The target is a formylmethanofuran dehydrogenase subunit E domain-containing protein from Thermodesulfobacteriota, possibly a single domain of it: MRSDASPELFDLLARLHGHRCPMSILGARLGLAAVEALAPLPDRKRRGRYLHRTCALDGVQVTTGCTLGNGNLEVVPRGRHRLELGLEGEPLRVAAELTEEALARGRAWLEAGRDEAILRALERCDPDEILRVERIG

The starting binder is a 113-residue nanobody: DVQLVESGGGLVQPGGSLRLSCAASESIYNRYSIAWYRQGPGEQRELVAVISIVDYTKYADSVKGRFTISRDNAKNMVYLLMSNLRPEDTAVYYCNRLRGTPWGQGTQVTVSS

The two are predicted to dock like this:
């Protein structure tokens, strides 16, 4: 499982998701940020909760290794673009949440005719432009 | 712009102790795990210790039981307390976000009698 923002990661995501879109990319950026904030980990699995049912789930799954299939990802729809993450068997300890600027860039992508340059900017931009990270508790 | 600054290195005898300091910008400190790395003469830089924003820690096998990484949230500081130092701990020590760039100047630790 890859936990860095490499071209290989976004290629894998596109294959899993079936296309490239802002929300799937932003889901990966949330997962990368939450994993980074939680690291270093003991040699243990993660568990996560995502507070919205969107394309972001595929990005979260490929970056965190928390999936619906392995039982380590819970989806709790609250309309928030927020990932909460921790170690399996322990409380969730970190959160990553999209900013309004991230959502606006997603809308701009569609309005610009699905401009690929917008997607590449979302893959590469400073995390502070698109998300916030915080401790839980 | 300098976001992480190492200090506290020096010359110490084998078996001695030294505490390194890493001053981090607020944005780095509050978002990233912070790590200490070291690079000895002619060697590649290696990870020594890391601490997450929620105080999870991990250490290289070569320093377990001798080094302790910690955080001071009031000062945005990360410390590396090195105890029972050995000549092979001689290196330039760097702090950075985990897997981050760029690198600072580092702080030299020399363990010699």
């Amino acid at each position: 499982m890859r936990s860095d923002a490499s071209p290989e990661l976004f290629d894998l995501l596109a294959r899993l998701h079936g296309h490239r879109c802002p929300m799937s990319i932003l889901g990966a950026r949330l997962g990368l940020a939450a994993v980074e904030a939680l690291a270093p980990l003991p040699d243990r699995k993660r568990r996560g909760r995502y507070l919205h049912r969107t394309c972001a789930l595929d990005g979260v799954q490929v970056t965190t290794g928390c999936t619906l299939g392995n039982g380590n990802l819970e989806v709790v729809p609250r309309g928030r673009h927020r990932l909460e993450l921790g170690l399996e068997g322990e409380p969730l300890r970190v959160a990553a949440e999209l900013t309004e600027e991230a959502l606006a860039r997603g809308r701009a992508w569609l309005e610009a005719g699905r401009d690929e340059a917008i997607l590449r900017a979302l893959e590469r931009c400073d995390p502070d432009e698109i998300l916030r990270v915080e401790r839980i508790g | 712009d300098v976001q992480l600054v190492e200090s506290g290195g020096g010359l110490v005898q084998p078996g001695g102790s030294l505490r390194l300091s890493c001053a981090a910008s607020e944005s780095i400190y509050n978002r990233y795990s912070i790590a200490w790395y070291r690079q000895g003469p002619g060697e590649q830089r290696e990870l020594v210790a890391v601490i997450s924003i929620v105080d999870y820690t991990k250490y290289a096998d070569s320093v377990k039981g001798r080094f302790t990484i910690s955080r001071d949230n009031a000062k945005n500081m990360v410390y590396l307390l090195m105890s029972n130092l050995r000549p092979e701990d001689t290196a330039v020590y760097y702090c950075n976000r985990l897997r981050g760039t760029p690198w600072g100047q580092g702080t030299q630790v020399t363990v010699s009698s």

The site centers on the end of a target helix (E36, A37, A39) and the loop after it (P40, L41). Nearby lie a strand surface (V94, V133, R135) and an acidic pair (D126, D128). The starting nanobody engages these mainly through CDR1 and CDR2. Numbering runs sequentially along each chain and follows no antibody scheme. All structures and binding effects here are computed, not measured.

## Mutant 1: I34A/I53T

Binder I34 in CDR1 has no stable contact with the target. I53 in CDR2 rests against target A37, V94 and R135, and its backbone hydrogen-bonds to A37 and R135. Predicted binding is greatly improved, and the double mutant becomes the current lead.

The nanobody shifts, leaving T53 only grazing target A33, E36 and A37, while A34 stays out of contact. Binder N30 gains hydrogen bonds to target D126 and D128, and R31 loses its salt bridge to D128. The new placement may explain the gain, but neither mutation can be credited alone.

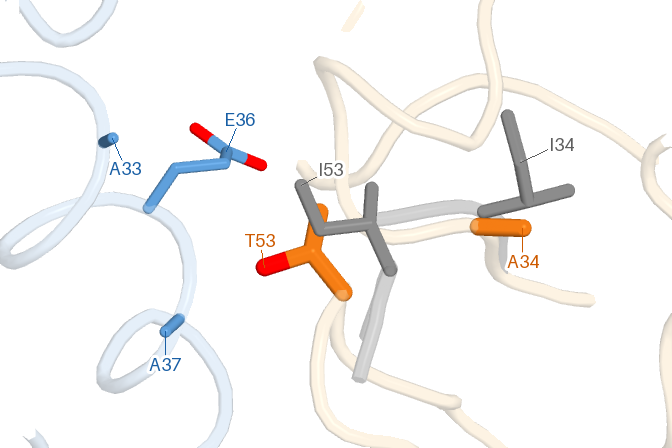
I53T/I34A near target A33, E36 and A37, with the old binder laid onto the new pose, old side chains gray, new ones orange and target residues blue. Throughout, dashed lines are the polar contacts of just the one model drawn; only those that persist from model to model count as bonds in the text.

## Mutant 2: K58D/R99V

Binder K58 in CDR2 brushes target P40 and P42, and R99 in CDR3 hydrogen-bonds to the backbone of target A39. This mutant underperforms the current lead in silico by a wide margin and is dropped.

In a shifted pose, D58 meets target L41 and V99 lies against target R2 and D4. The A39 bond disappears, as does the packing of binder V50 and S52 on target P40. A loosened hold on the helix end is the likely cost.

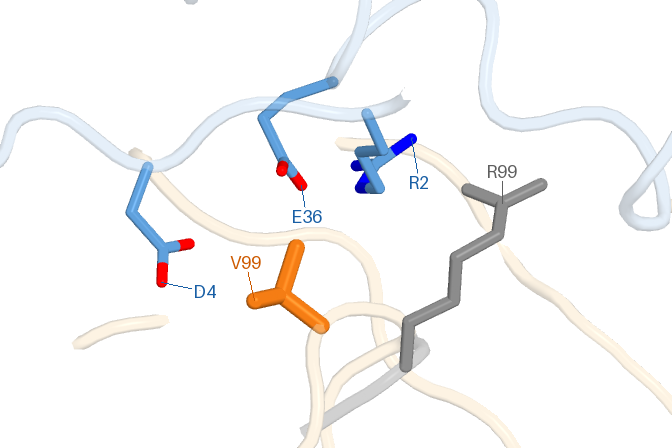
R99V with target R2, D4 and E36, the old binder overlaid on the new pose.

## Mutant 3: N30H/S33R

In CDR1, N30 hydrogen-bonds to target D126 and D128, and S33 to target E36. By the model, the mutant is far less likely to bind, so neither mutation is kept.

H30 bonds only to D126. R33 forms a salt bridge with E36 and reaches target V35 and P40, but the pose moves and binder S52, Y56 and L98 each lose some packing. Arginine may be too bulky here despite its suitable charge, though its effect is not isolated.

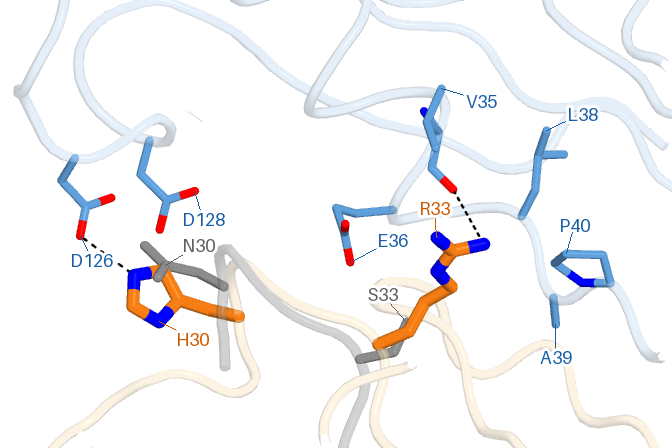
N30H/S33R with target V35, E36, P40, D126 and D128.

## Mutant 4: T53V/K58L

Both binder residues make only light contact, T53 with target A33, E36 and A37, and K58 with target P40 and P42. Predicted affinity falls sharply, and the current lead stands.

V53 recovers the contacts that I53 had with target A37, V94 and R135, while L58 skims P40. The pose shifts, binder N30 loses the acidic pair, and binder R71 comes close to the like-charged R135. Together with mutant 1, this suggests that a hydrophobic residue at 53 draws the nanobody into a less favorable placement.

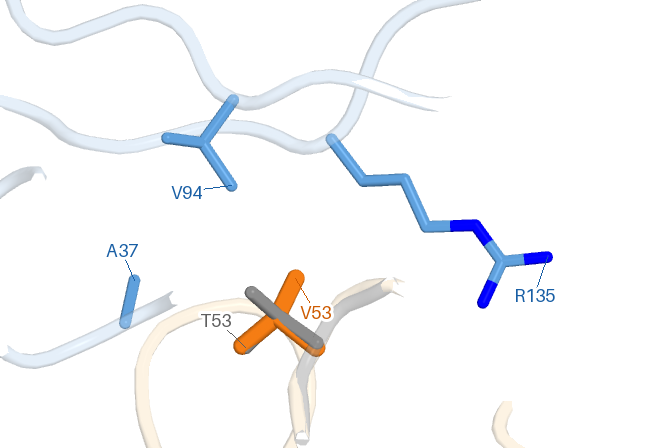
T53V with target A37, V94 and R135, the old binder overlaid on the new pose.

## Mutant 5: A34M

Binder A34 makes no lasting contact with the target. With methionine here, predicted affinity rises, and this mutant becomes the current lead.

M34 does not engage the target either, so the contacts do not explain the gain. This position usually faces the nanobody core, where methionine might support CDR1 better than alanine does.

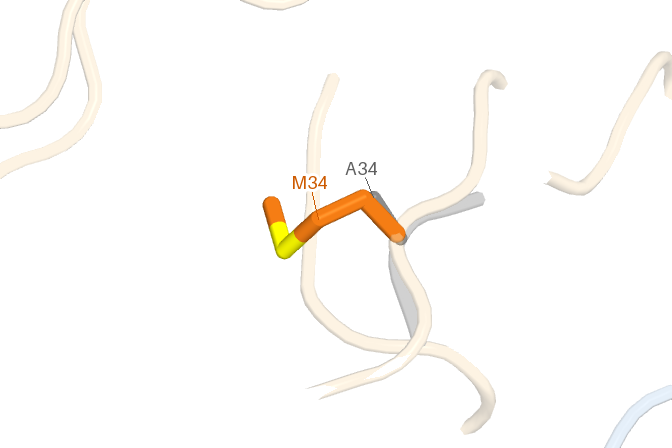
A34M, with no target residue close enough to be drawn.

## Mutant 6: N30Y

Binder N30 hydrogen-bonds to both target D126 and D128. The tyrosine mutant is expected to be a weaker binder and is set aside.

Y30 merely grazes D128. Losing the hydrogen bonds probably accounts for the decline, since the ring supplies little packing in exchange.

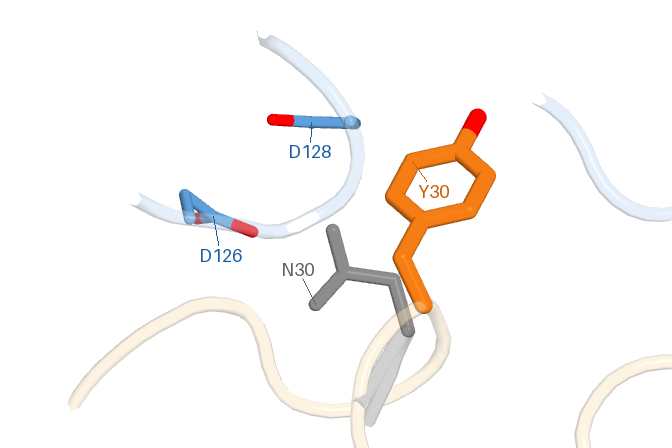
N30Y beside target D126 and D128.

## Mutant 7: Y32E/R99I

Binder Y32 lightly touches target E36, and R99 bonds to the target A39 backbone. Predicted binding is greatly reduced, and the current lead is retained.

The model cannot place this mutant reliably, so there are no new contacts to read. E32 could repel target E36, and an isoleucine side chain cannot replace the arginine's hydrogen bond, but their shares in the loss are unknown.

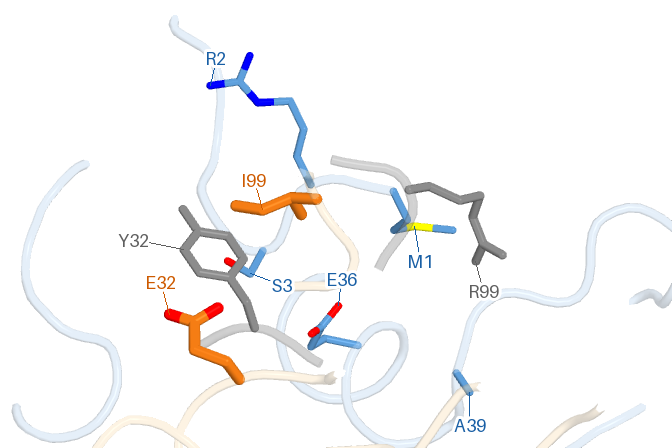
Y32E/R99I with target M1, R2, S3, E36 and A39.

## Mutant 8: S27G

Binder S27 in CDR1 just reaches target D126. Predicted binding is essentially unchanged, and serine stays.

G27 has no steady contact with the target. The serine's marginal contact appears to contribute little.

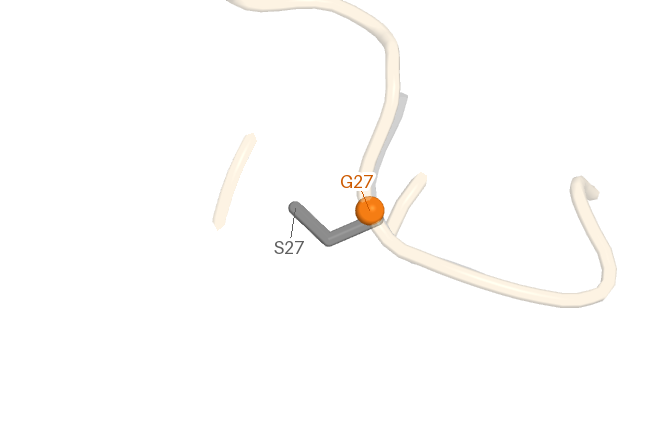
S27G, with no target residue near enough to show.

## Mutant 9: Y56R

Binder Y56 in CDR2 lies against target P40, L41 and L92. The mutant is expected to be a much weaker binder than the current lead and is discarded.

No dependable pose emerges. These nonpolar target residues suit an aromatic ring, and a flexible, charged arginine is probably a poor substitute. As a single mutation, this marks Y56 as a likely anchor.

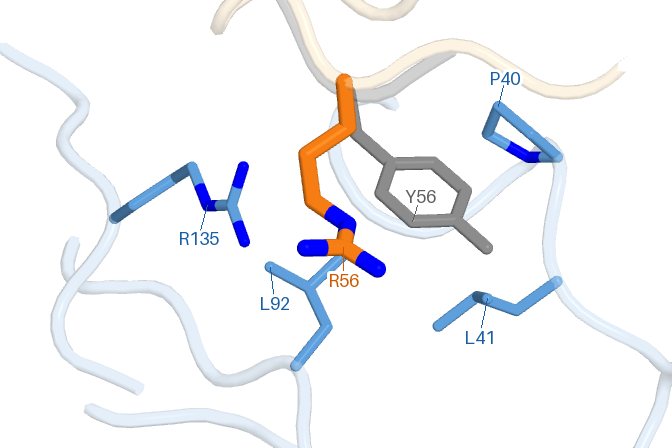
Y56R with target P40, L41, L92 and R135, the mutant laid onto the earlier pose.

## Mutant 10: Y32S

Binder Y32, in glancing contact with target E36, now changes alone. The mutant underperforms in silico, so tyrosine remains.

S32 still brushes E36, but binder R99 loses its bond to the target A39 backbone. The ring may matter indirectly, by helping to position CDR3.

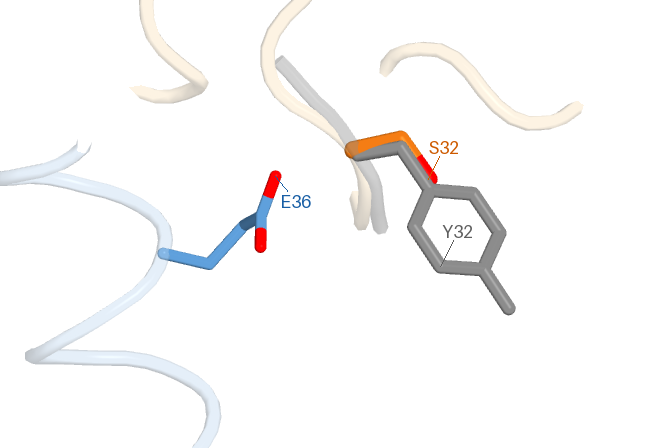
Y32S beside target E36.

## Mutant 11: R31Y/L98Y

Binder R31 rests on target P127, and L98 in CDR3 on target A39 and P40. The model rates the double mutant as less likely to bind, and it is not carried forward.

Y31 keeps P127 and adds a hydrogen bond to target D126, while Y98 retains the leucine's partners. Binder R99, however, again loses its bond to A39. That loss may outweigh the new bond, perhaps because the larger residue at 98 disturbs its neighbor.

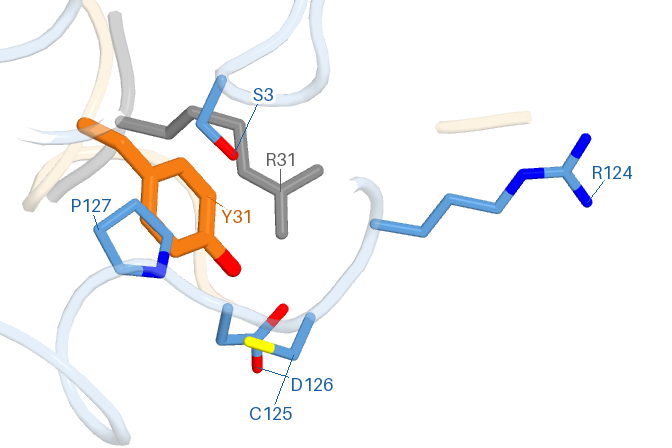
R31Y with target S3, R124, C125, D126 and P127.

## Mutant 12: S52T

Binder S52 in CDR2 hydrogen-bonds to the target A37 backbone and fits against A37 and P40. Predicted affinity falls with threonine, and the current lead holds.

T52 still touches A37 but loses the hydrogen bond and the P40 contact, and binder Y56 parts from target L41. The space seems too tight for an extra methyl group.

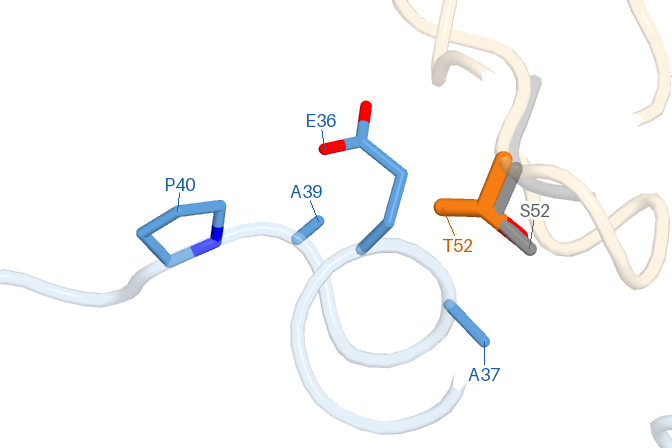
S52T with target E36, A37, A39 and P40.

## Mutant 13: R31K

Binder R31 sits against target P127. Lysine performs about equally in silico and is not adopted.

K31 lies along target D126 and P127. Neither residue forms a salt bridge in this pose, so the two long side chains probably provide similar packing.

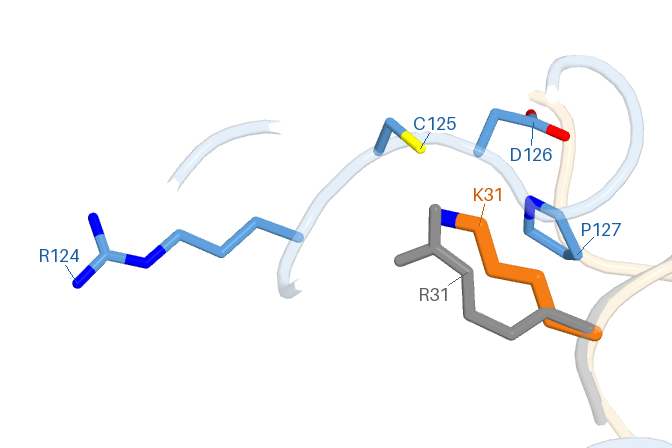
R31K with target R124, C125, D126 and P127.

## Mutant 14: N30R/R31H

Binder N30 hydrogen-bonds to target D126 and D128, while R31 contacts P127 between them. This mutant outperforms the current lead in silico and replaces it.

R30 forms salt bridges with both aspartates. H31 hydrogen-bonds to D126 and nestles against P127 and D128. The positive charge appears better placed at 30 than at 31, although either mutation could contribute to the gain.

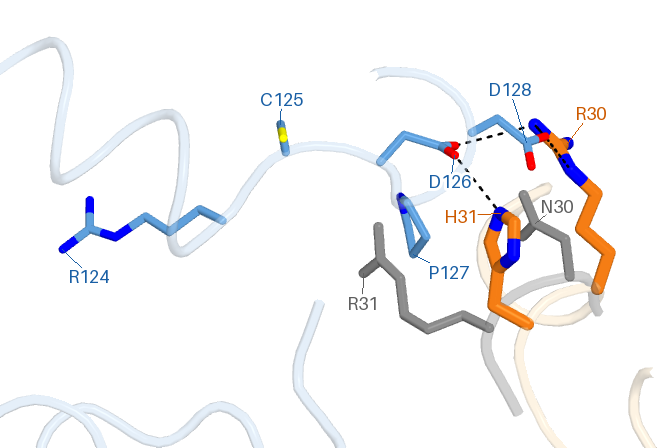
N30R/R31H with target R124, C125, D126, P127 and D128.

## Mutant 15: H31M/R99W

Binder H31 engages target D126, P127 and D128, and R99 bonds to the target A39 backbone. Predicted binding is much reduced, and both mutations are rejected.

M31 keeps only P127, and W99 makes faint contact with target M1 and R2. Binder V54 also loses target V94. New packing by binder Y32 and K58 apparently cannot offset this and the hydrogen bonds lost at both mutated positions.

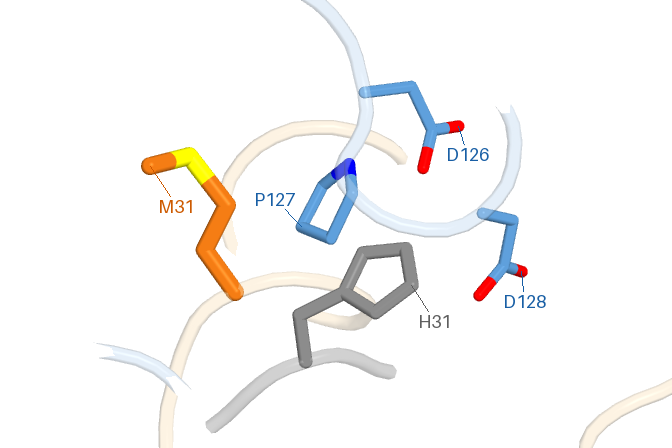
H31M with target D126, P127 and D128.

## Mutant 16: H31R/Y56R

Binder H31 bonds to target D126 and touches P127 and D128, while Y56 covers target P40, L41 and L92. Predicted affinity falls steeply, leaving the current lead in place.

The model finds no reliable placement. Y56R is the likelier cause, since it has the same effect alone and earlier leads tolerate arginine at 31.

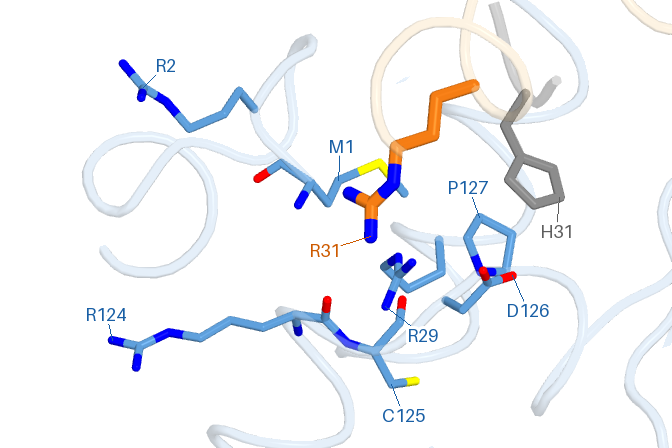
H31R with target residues including R2, R124, D126 and P127, the mutant laid onto the earlier pose.

## The resulting design

The best design is mutant 14, which differs from the start by N30R/R31H/I34M/I53T: DVQLVESGGGLVQPGGSLRLSCAASESIYRHYSMAWYRQGPGEQRELVAVISTVDYTKYADSVKGRFTISRDNAKNMVYLLMSNLRPEDTAVYYCNRLRGTPWGQGTQVTVSS

It is expected to be a far stronger binder than the starting nanobody, and its interface is modelled with confidence.

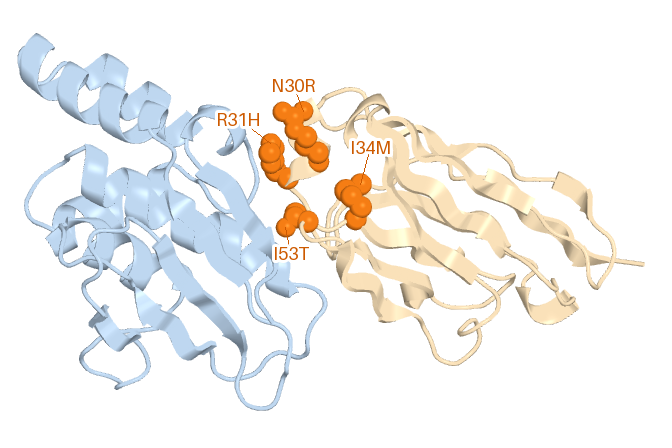
The whole final complex, with the target pale blue, the binder pale orange and side chains that differ from the start as orange spheres.

## What the predictions favor

At the target's helix end, the predictions favor hydrogen bonds to the backbone: binder S33 to E36, S52 to A37 and R99 to A39. Small polar residues seem to suit 33 and 52, and even threonine at 52 reduces predicted binding. Every mutant with a hydrophobic residue at 99 fares much worse, though each carries a second mutation. Binder R97 adds a salt bridge to target E36, whose importance is untested.

The target's nonpolar P40, L41 and L92 favor the aromatic binder Y56, and arginine there is the clearest change to avoid. Binder V50 and L98 add packing around P40, and V54 covers the neighboring strands. Tyrosine is preferred to serine at binder 32, where it bonds to the backbone of target R2 and S3 in the final model.

At target D126 and D128, the predictions favor a residue at binder 30 that engages both, with R30 beside H31 the best pairing tried and tyrosine a poor fit. Methionine is favored over alanine at binder 34, away from the interface. At 53, the better designs carry threonine rather than isoleucine or valine, although that choice is never tested alone. Across the site, the predictions tend to disfavor gaining a local contact at the expense of the hold on the helix end or the acidic pair.